Editing a nanobody against PurS

The target is the phosphoribosylformylglycinamidine synthase subunit PurS from a Saprospiraceae bacterium.

Target sequence: MKQFLASIDIMPHKELLDPQGKTVARNMDHMDLHGISDVRVGKHIEVKFEAADEKSADKIIHDACQKLLTNVITETYTFQITSA

Starting nanobody (VHH), numbered sequentially along the chain: QVQLQESGGGLVQAGGSLRLSCAASGRTDSLYDMGWFRKAPGKEREFVAAIALYSDTIYYADSVKGRFAFSRDNAKNTVYLQMNSLKPEDTAVYYCVAAERYSNDPPDPELYDYWGQGTQVTVSS

Folding the sequences together gives this model.
Amino acid sequence: MKQFLASIDIMPHKELLDPQGKTVARNMDHMDLHGISDVRVGKHIEVKFEAADEKSADKIIHDACQKLLTNVITETYTFQITSA
Amino acid sequence: QVQLQESGGGLVQAGGSLRLSCAASGRTDSLYDMGWFRKAPGKEREFVAAIALYSDTIYYADSVKGRFAFSRDNAKNTVYLQMNSLKPEDTAVYYCVAAERYSNDPPDPELYDYWGQGTQVTVSS
């Protein structure tokens, strides 16, 4: 078994409301940070794991994203895997 | 880094066919997605097709589905776009693209790390 690190970025779909981003943008104006047109907030997840090879590692992370780490109806994800 | 080299563009009459090729070189073992975008004058970049290299799943824009066929040659790190039943609306510069991250949103151009120089496709009536 080989060791891997996955770096995963998860963002709300561009077409959907992002309440957390709206709250951050509003607070920036309150702090005299002006000229902010939009703020989008996502998640960065790092996963350390074992797999037999690079192909298996890709499948594990793809499945983890689909089944648990994201809501694919409301979010998009990207990932990159490296040997750890 | 990765370099992308497109070929196969040109002038063709409406209803005709062209085949675009894109060869990837350099650190190609880090690539997760490859695909094609196009840009016509006065229009934004438009997604055409992409492949998720992990699953060999191919995605097409609705405007080309049924007319264009994406394929790849793993041994040569090369992807192809067979364009059939071409229309004047297909006239554009076609760009090969690649990403070092897997994405479940292939139409988003901001997710692609590498862009070729582009090849002109012109479809006359």

All structures and outcomes here are computed predictions, not experimental measurements.

Step 1 is R101H, in the binder's CDR3, and predicted affinity is lower than for the starting design. Arg101 lies against the target's strand residues Thr78, Phe79 and Gln80, whereas the histidine cannot be placed reliably. A shorter side chain may be unable to cover that stretch. The starting design remains the incumbent.

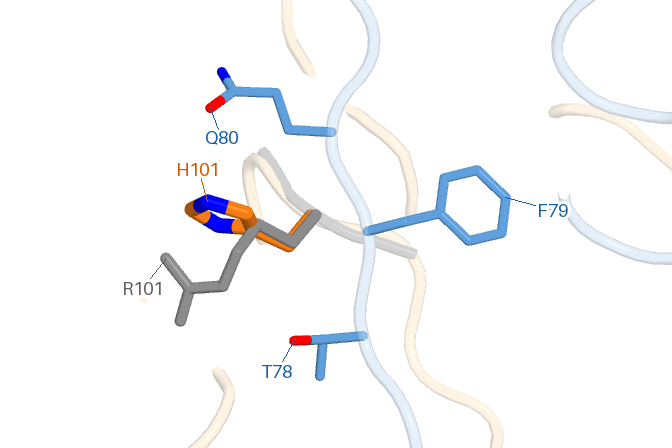
R101H is shown with the old side chain in gray, the new one in orange and target residues Thr78, Phe79 and Gln80 in blue. The close-ups each come from a single predicted structure, whose polar contacts are dashed; the text goes by what most predictions agree on, which may be fewer bonds.

Step 2, Y32R in CDR1, is predicted to be neutral and is not kept. Tyr32 hydrogen-bonds to the target's Asp58 and Ile81 backbone and rests against Phe79 and Gln80. Arginine retains the Ile81 bond and forms a salt bridge with Asp58, but leaves Phe79 and Gln80. The gain and loss plausibly cancel.

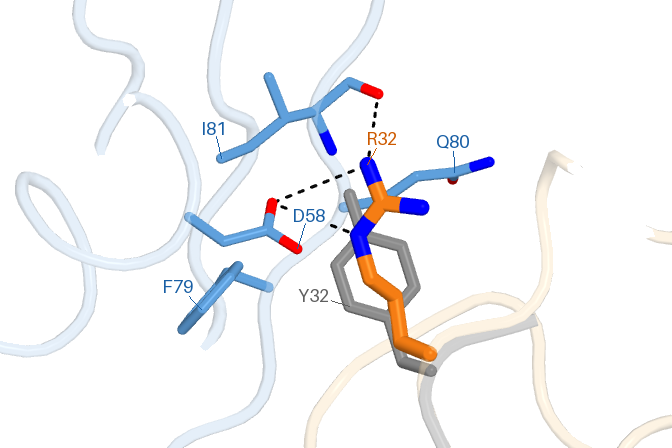
Y32R is shown with target residues Asp58, Phe79, Gln80 and Ile81.

Step 3 makes D105P in CDR3, which is predicted to be deleterious and is dropped. Asp105 sits against the target's Thr76, while the proline's position is uncertain. Proline restricts the backbone and lacks an amide hydrogen, either of which could disturb the loop.

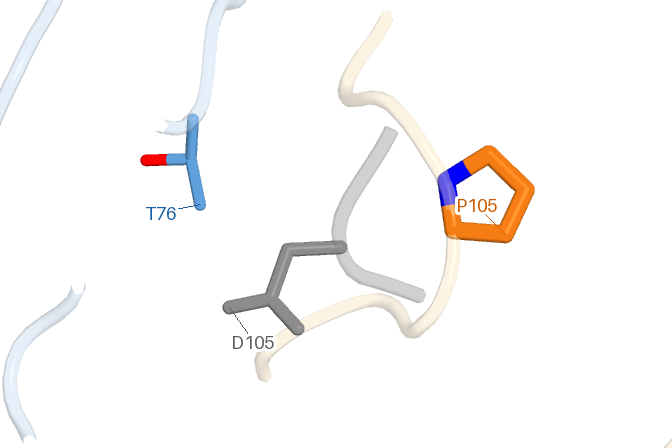
D105P is shown with target residue Thr76.

In step 4, E100T in CDR3 leaves predicted affinity about the same, and the incumbent stands. Glutamate and threonine both only graze the target's Gln80, so the negative charge seems to contribute little.

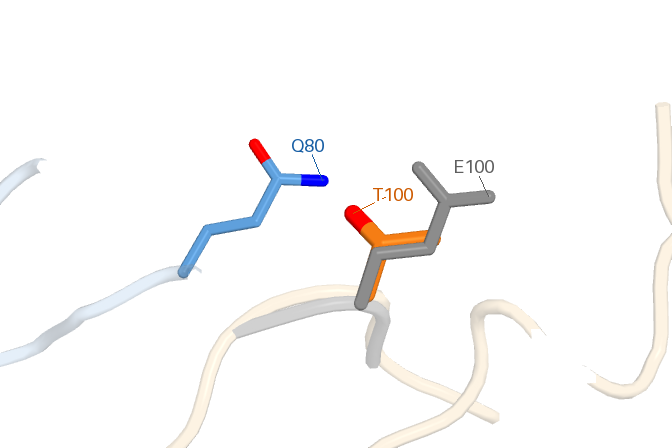
E100T is shown with target residue Gln80.

Step 5 is R101N, and predicted affinity is much lower. Arginine's contacts with the target's Thr78, Phe79 and Gln80 give way to an asparagine with no dependable placement. As with histidine, the loss of length or positive charge may be responsible. Arg101 stays.

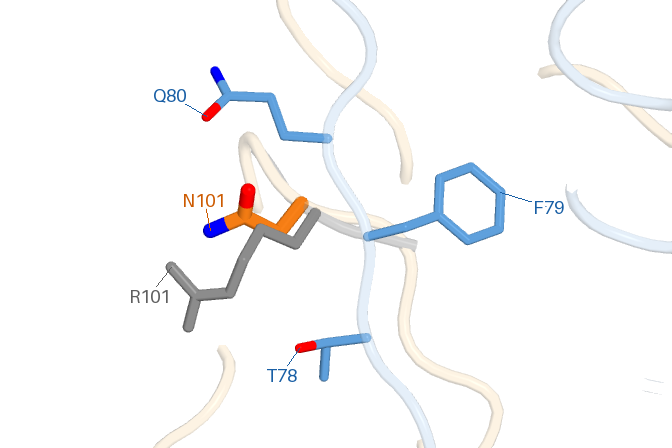
R101N is shown with target residues Thr78, Phe79 and Gln80.

Step 6, Y54L in CDR2, is predicted to be neutral and is set aside. The binder's Tyr54 lies along a target helix at Asp58, Lys59 and His62, and leucine keeps only the Asp58 contact. The ring's wider reach apparently adds little in this design.

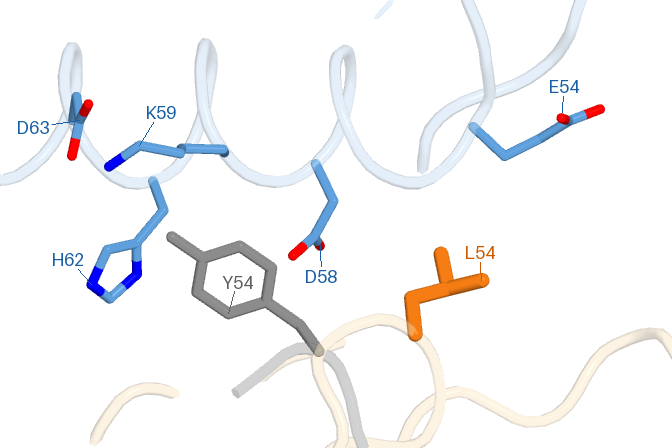
Y54L is shown with target residues Glu54, Asp58, Lys59, His62 and Asp63.

With Y102E in CDR3, step 7 leaves predicted affinity essentially unchanged, so Tyr102 stays. Tyrosine contacts the target's His62, Tyr77 and Phe79, and its backbone hydrogen-bonds to that of Phe79. Glutamate keeps that bond and adds one to His62, but loses Tyr77 and brings a like charge near Asp58, effects that may offset each other. Elsewhere, the binder's Tyr54 gains contact with the target's Glu54, and its Tyr32 loses Phe79.

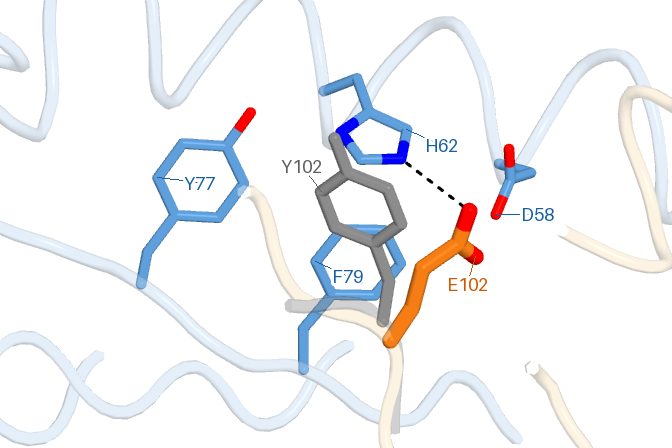
Y102E is shown with target residues Asp58, His62, Tyr77 and Phe79.

Step 8, S103W in CDR3, is predicted to be strongly deleterious and is discarded. Ser103 only brushes the target's Tyr77 and Thr78, and the tryptophan has no well-defined position. Both neighbors in the loop make backbone hydrogen bonds to the target strand, so a bulky ring between them could disrupt the pairing.

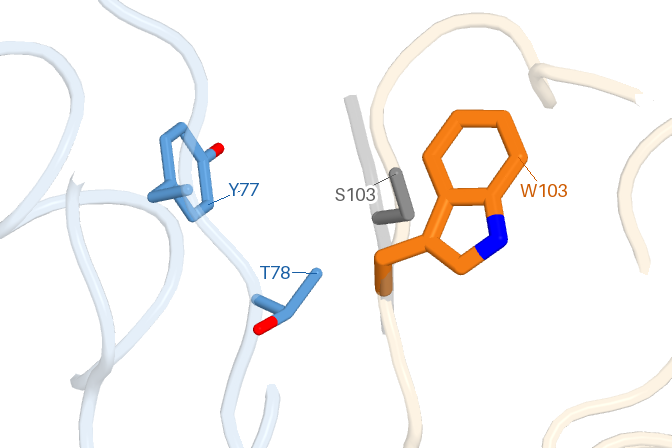
S103W is shown with target residues Tyr77 and Thr78.

Step 9 tries S103Q, and predicted affinity is lower, so serine is retained. In place of its light contact with the target's Tyr77 and Thr78 is a glutamine that cannot be located with confidence. The penalty is milder than for tryptophan, consistent with limited room here.

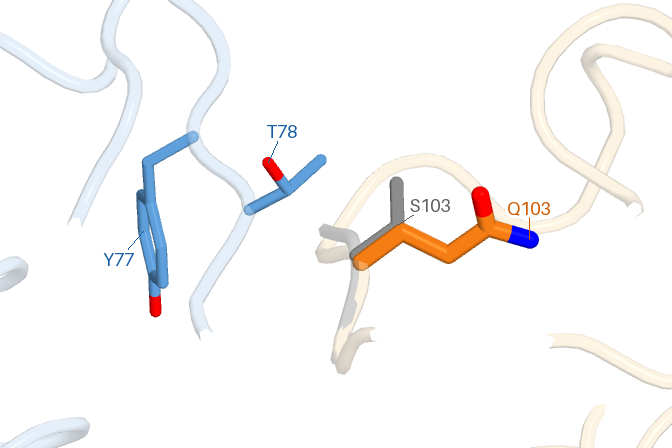
S103Q is shown with target residues Tyr77 and Thr78.

In step 10, N104D in CDR3 is predicted to be neutral and is not carried forward. Asn104 rests against the target's Tyr77 and hydrogen-bonds to its backbone through both main chain and side chain. Aspartate, nearly identical in shape, preserves all of this and also touches Thr76, which probably explains why it is tolerated.

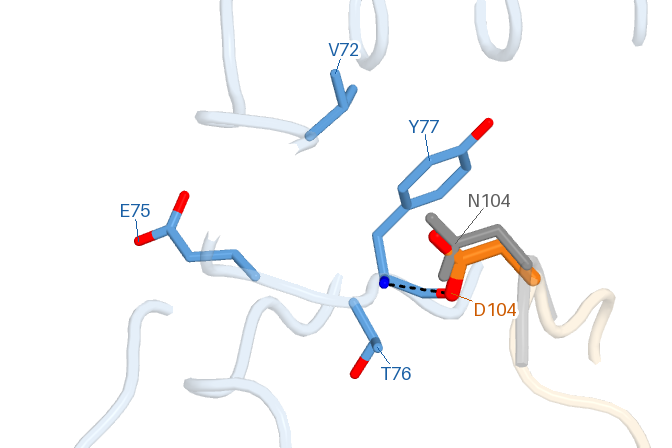
N104D is shown with target residues Val72, Glu75, Thr76 and Tyr77.

Step 11 is E100S, and predicted affinity is level with the incumbent's, so Glu100 stays. Serine, like glutamate, only skims the target's Gln80. The binder's Arg101 loses its close fit against the target's Thr78, at no evident cost.

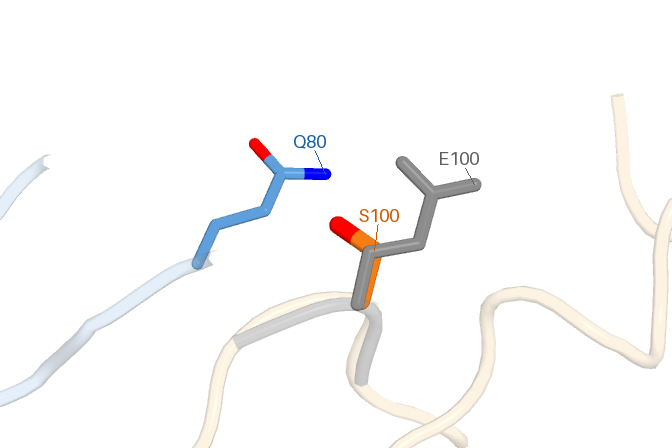
E100S is shown with target residue Gln80.

Step 12 makes Y102R, and predicted affinity is higher. Arginine gives up tyrosine's ring contacts with the target's His62 and Tyr77, but hydrogen-bonds to His62, forms a salt bridge with Asp58 and keeps the contact and backbone bond with Phe79. The binder's Tyr54 again gains the target's Glu54, and its Tyr32 loses Phe79. Glutamate produced the same shifts and the His62 bond without benefit, so the salt bridge is the likeliest source of the gain. This design becomes the incumbent.

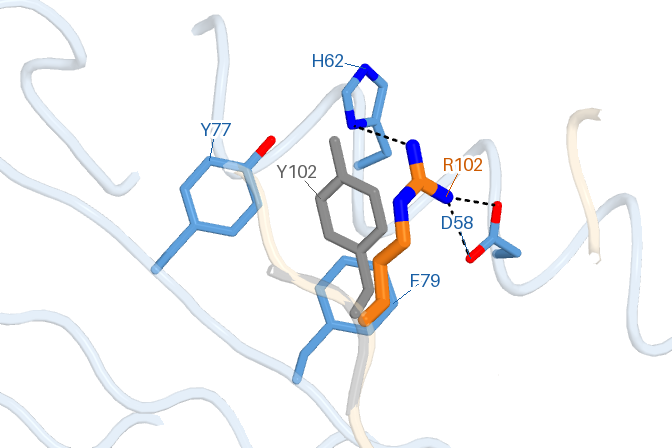
Y102R is shown with target residues Asp58, His62, Tyr77 and Phe79.

Step 13 adds N104K, which is predicted to be strongly deleterious and is dropped. Asn104 fits against the target's Thr76 and Tyr77 and bonds to the Tyr77 backbone, while lysine's placement is unresolved. Since aspartate was tolerated, the site seems to suit a short side chain that can accept a hydrogen bond.

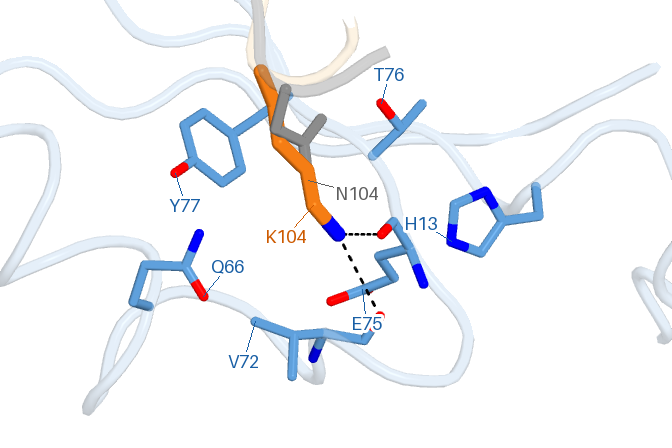
N104K is shown with target residues including Val72, Glu75, Thr76 and Tyr77.

In step 14, Y54F gives lower predicted affinity, and the incumbent holds. The binder's Tyr54 now lies against the target's Glu54, Lys55 and Asp58, and phenylalanine loses Lys55. The hydroxyl may help in this arrangement. Leucine also lacks it and was neutral before Y102R, however, so it cannot be called a general requirement.

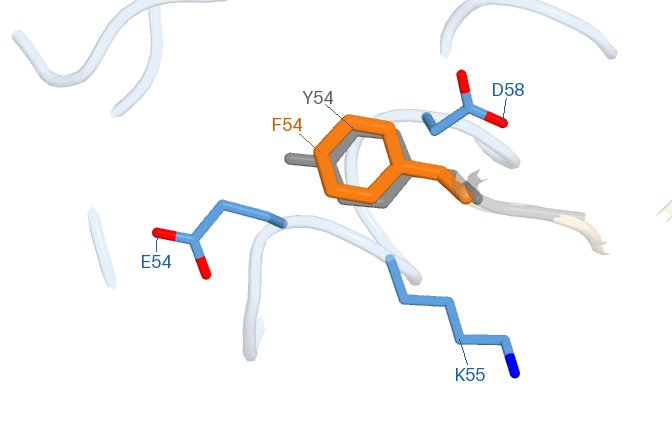
Y54F is shown with target residues Glu54, Lys55 and Asp58.

Step 15 is R101I, and predicted affinity is far lower. In the incumbent, Arg101 forms a salt bridge with the target's Asp9, hydrogen-bonds to the Ser7 and Thr78 backbones and the Thr78 side chain, and stretches over Thr78, Phe79 and Gln80. Isoleucine has no reliable placement, and its side chain cannot make those polar bonds. All the replacements tried here probably miss arginine's combination of reach, charge and hydrogen-bond donors. Arg101 is retained.

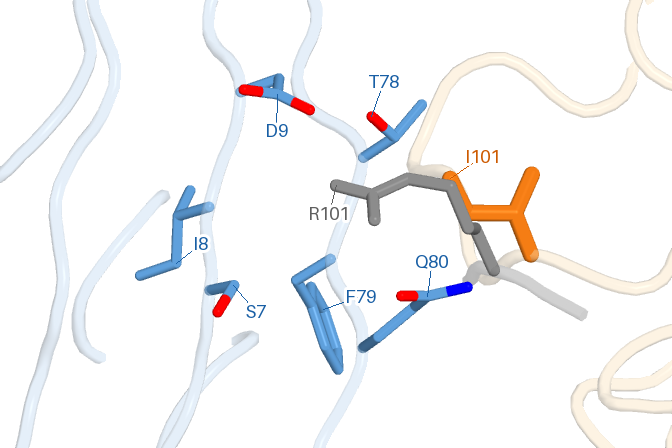
R101I is shown with target residues Ser7, Ile8, Asp9, Thr78, Phe79 and Gln80.

Step 16 repeats Y32R, now alongside Arg102, and the edit is predicted to be beneficial. Tyr32 at this point contacts the target's Gln80 and bonds to the Ile81 backbone, whereas arginine only grazes the target's Glu54 and Ile81. The binder's Arg102 also settles against the target's His62. These contacts do not clearly explain the gain, though tyrosine may have less to lose than in step 2. The incumbent is now Y32R+Y102R.

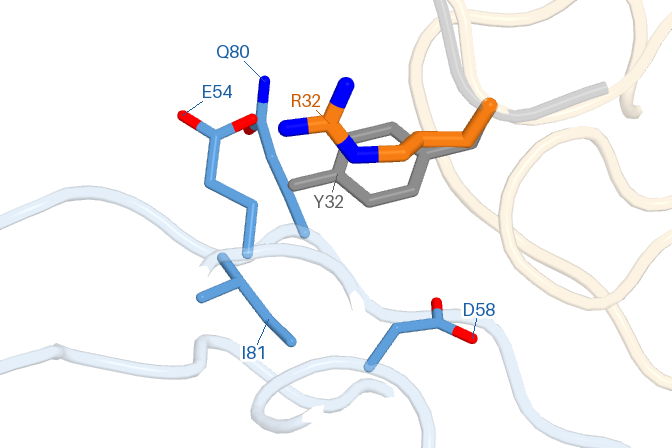
Y32R is shown with target residues Glu54, Asp58, Gln80 and Ile81.

Step 17 is E100K, and predicted affinity is higher, so the edit is kept. Glutamate brushes the target's Gln80, and lysine makes similarly faint contact with Phe79 and Gln80. Elsewhere, the binder's Arg32 gains a salt bridge with the target's Glu54 and closer contact with Ile81. Removing the negative charge with threonine or serine was neutral in the starting design, so the benefit may come indirectly from added positive charge or may depend on the new arginines.

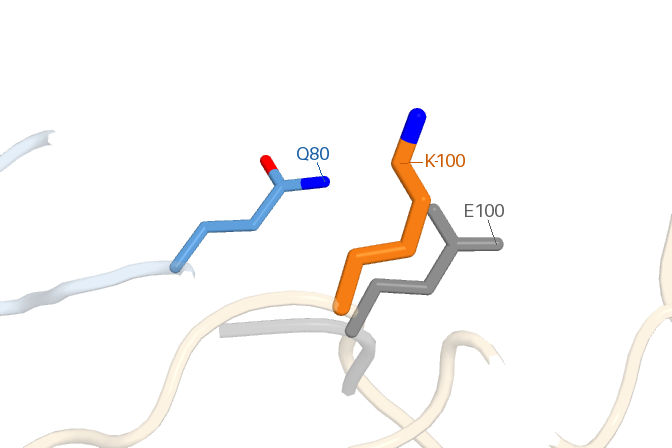
E100K is shown with target residue Gln80.

The best design overall is Y32R+E100K+Y102R. Its predicted affinity is much higher than that of the start, and its interface is modelled with moderate confidence.

Final sequence: QVQLQESGGGLVQAGGSLRLSCAASGRTDSLRDMGWFRKAPGKEREFVAAIALYSDTIYYADSVKGRFAFSRDNAKNTVYLQMNSLKPEDTAVYYCVAAKRRSNDPPDPELYDYWGQGTQVTVSS

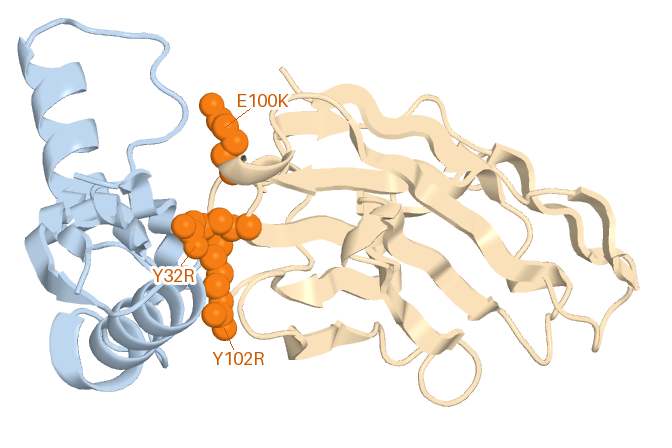
The whole final complex is shown with the target in pale blue, the binder in pale orange and the side chains changed by Y32R+E100K+Y102R as orange spheres.

Against this target, the predictions favor a CDR3 whose backbone pairs with the strand at Tyr77 and Phe79, through binder positions 104 and 102. Position 101 prefers arginine, which spans that strand and reaches the target's Asp9. Position 103 does best with the small serine, and position 104 with asparagine or aspartate. The binder's Asp105 rests on the target's Thr76, and its Asp108 and Glu110 form salt bridges with the target's Lys14, though no edit tests those bridges.

The predictions also favor positive charge facing the target's acidic helix residues. The binder's Arg102 pairs with Asp58, and its Arg32 with both Glu54 and Asp58, with lysine at 100 apparently helping indirectly. Arg32 shows a benefit only once Arg102 is present, so a neutral edit can be worth revisiting. With Arg102 in place, tyrosine suits binder position 54 better than phenylalanine. The edits to avoid are shorter replacements for Arg101, bulk at 103, lysine at 104 and proline at 105.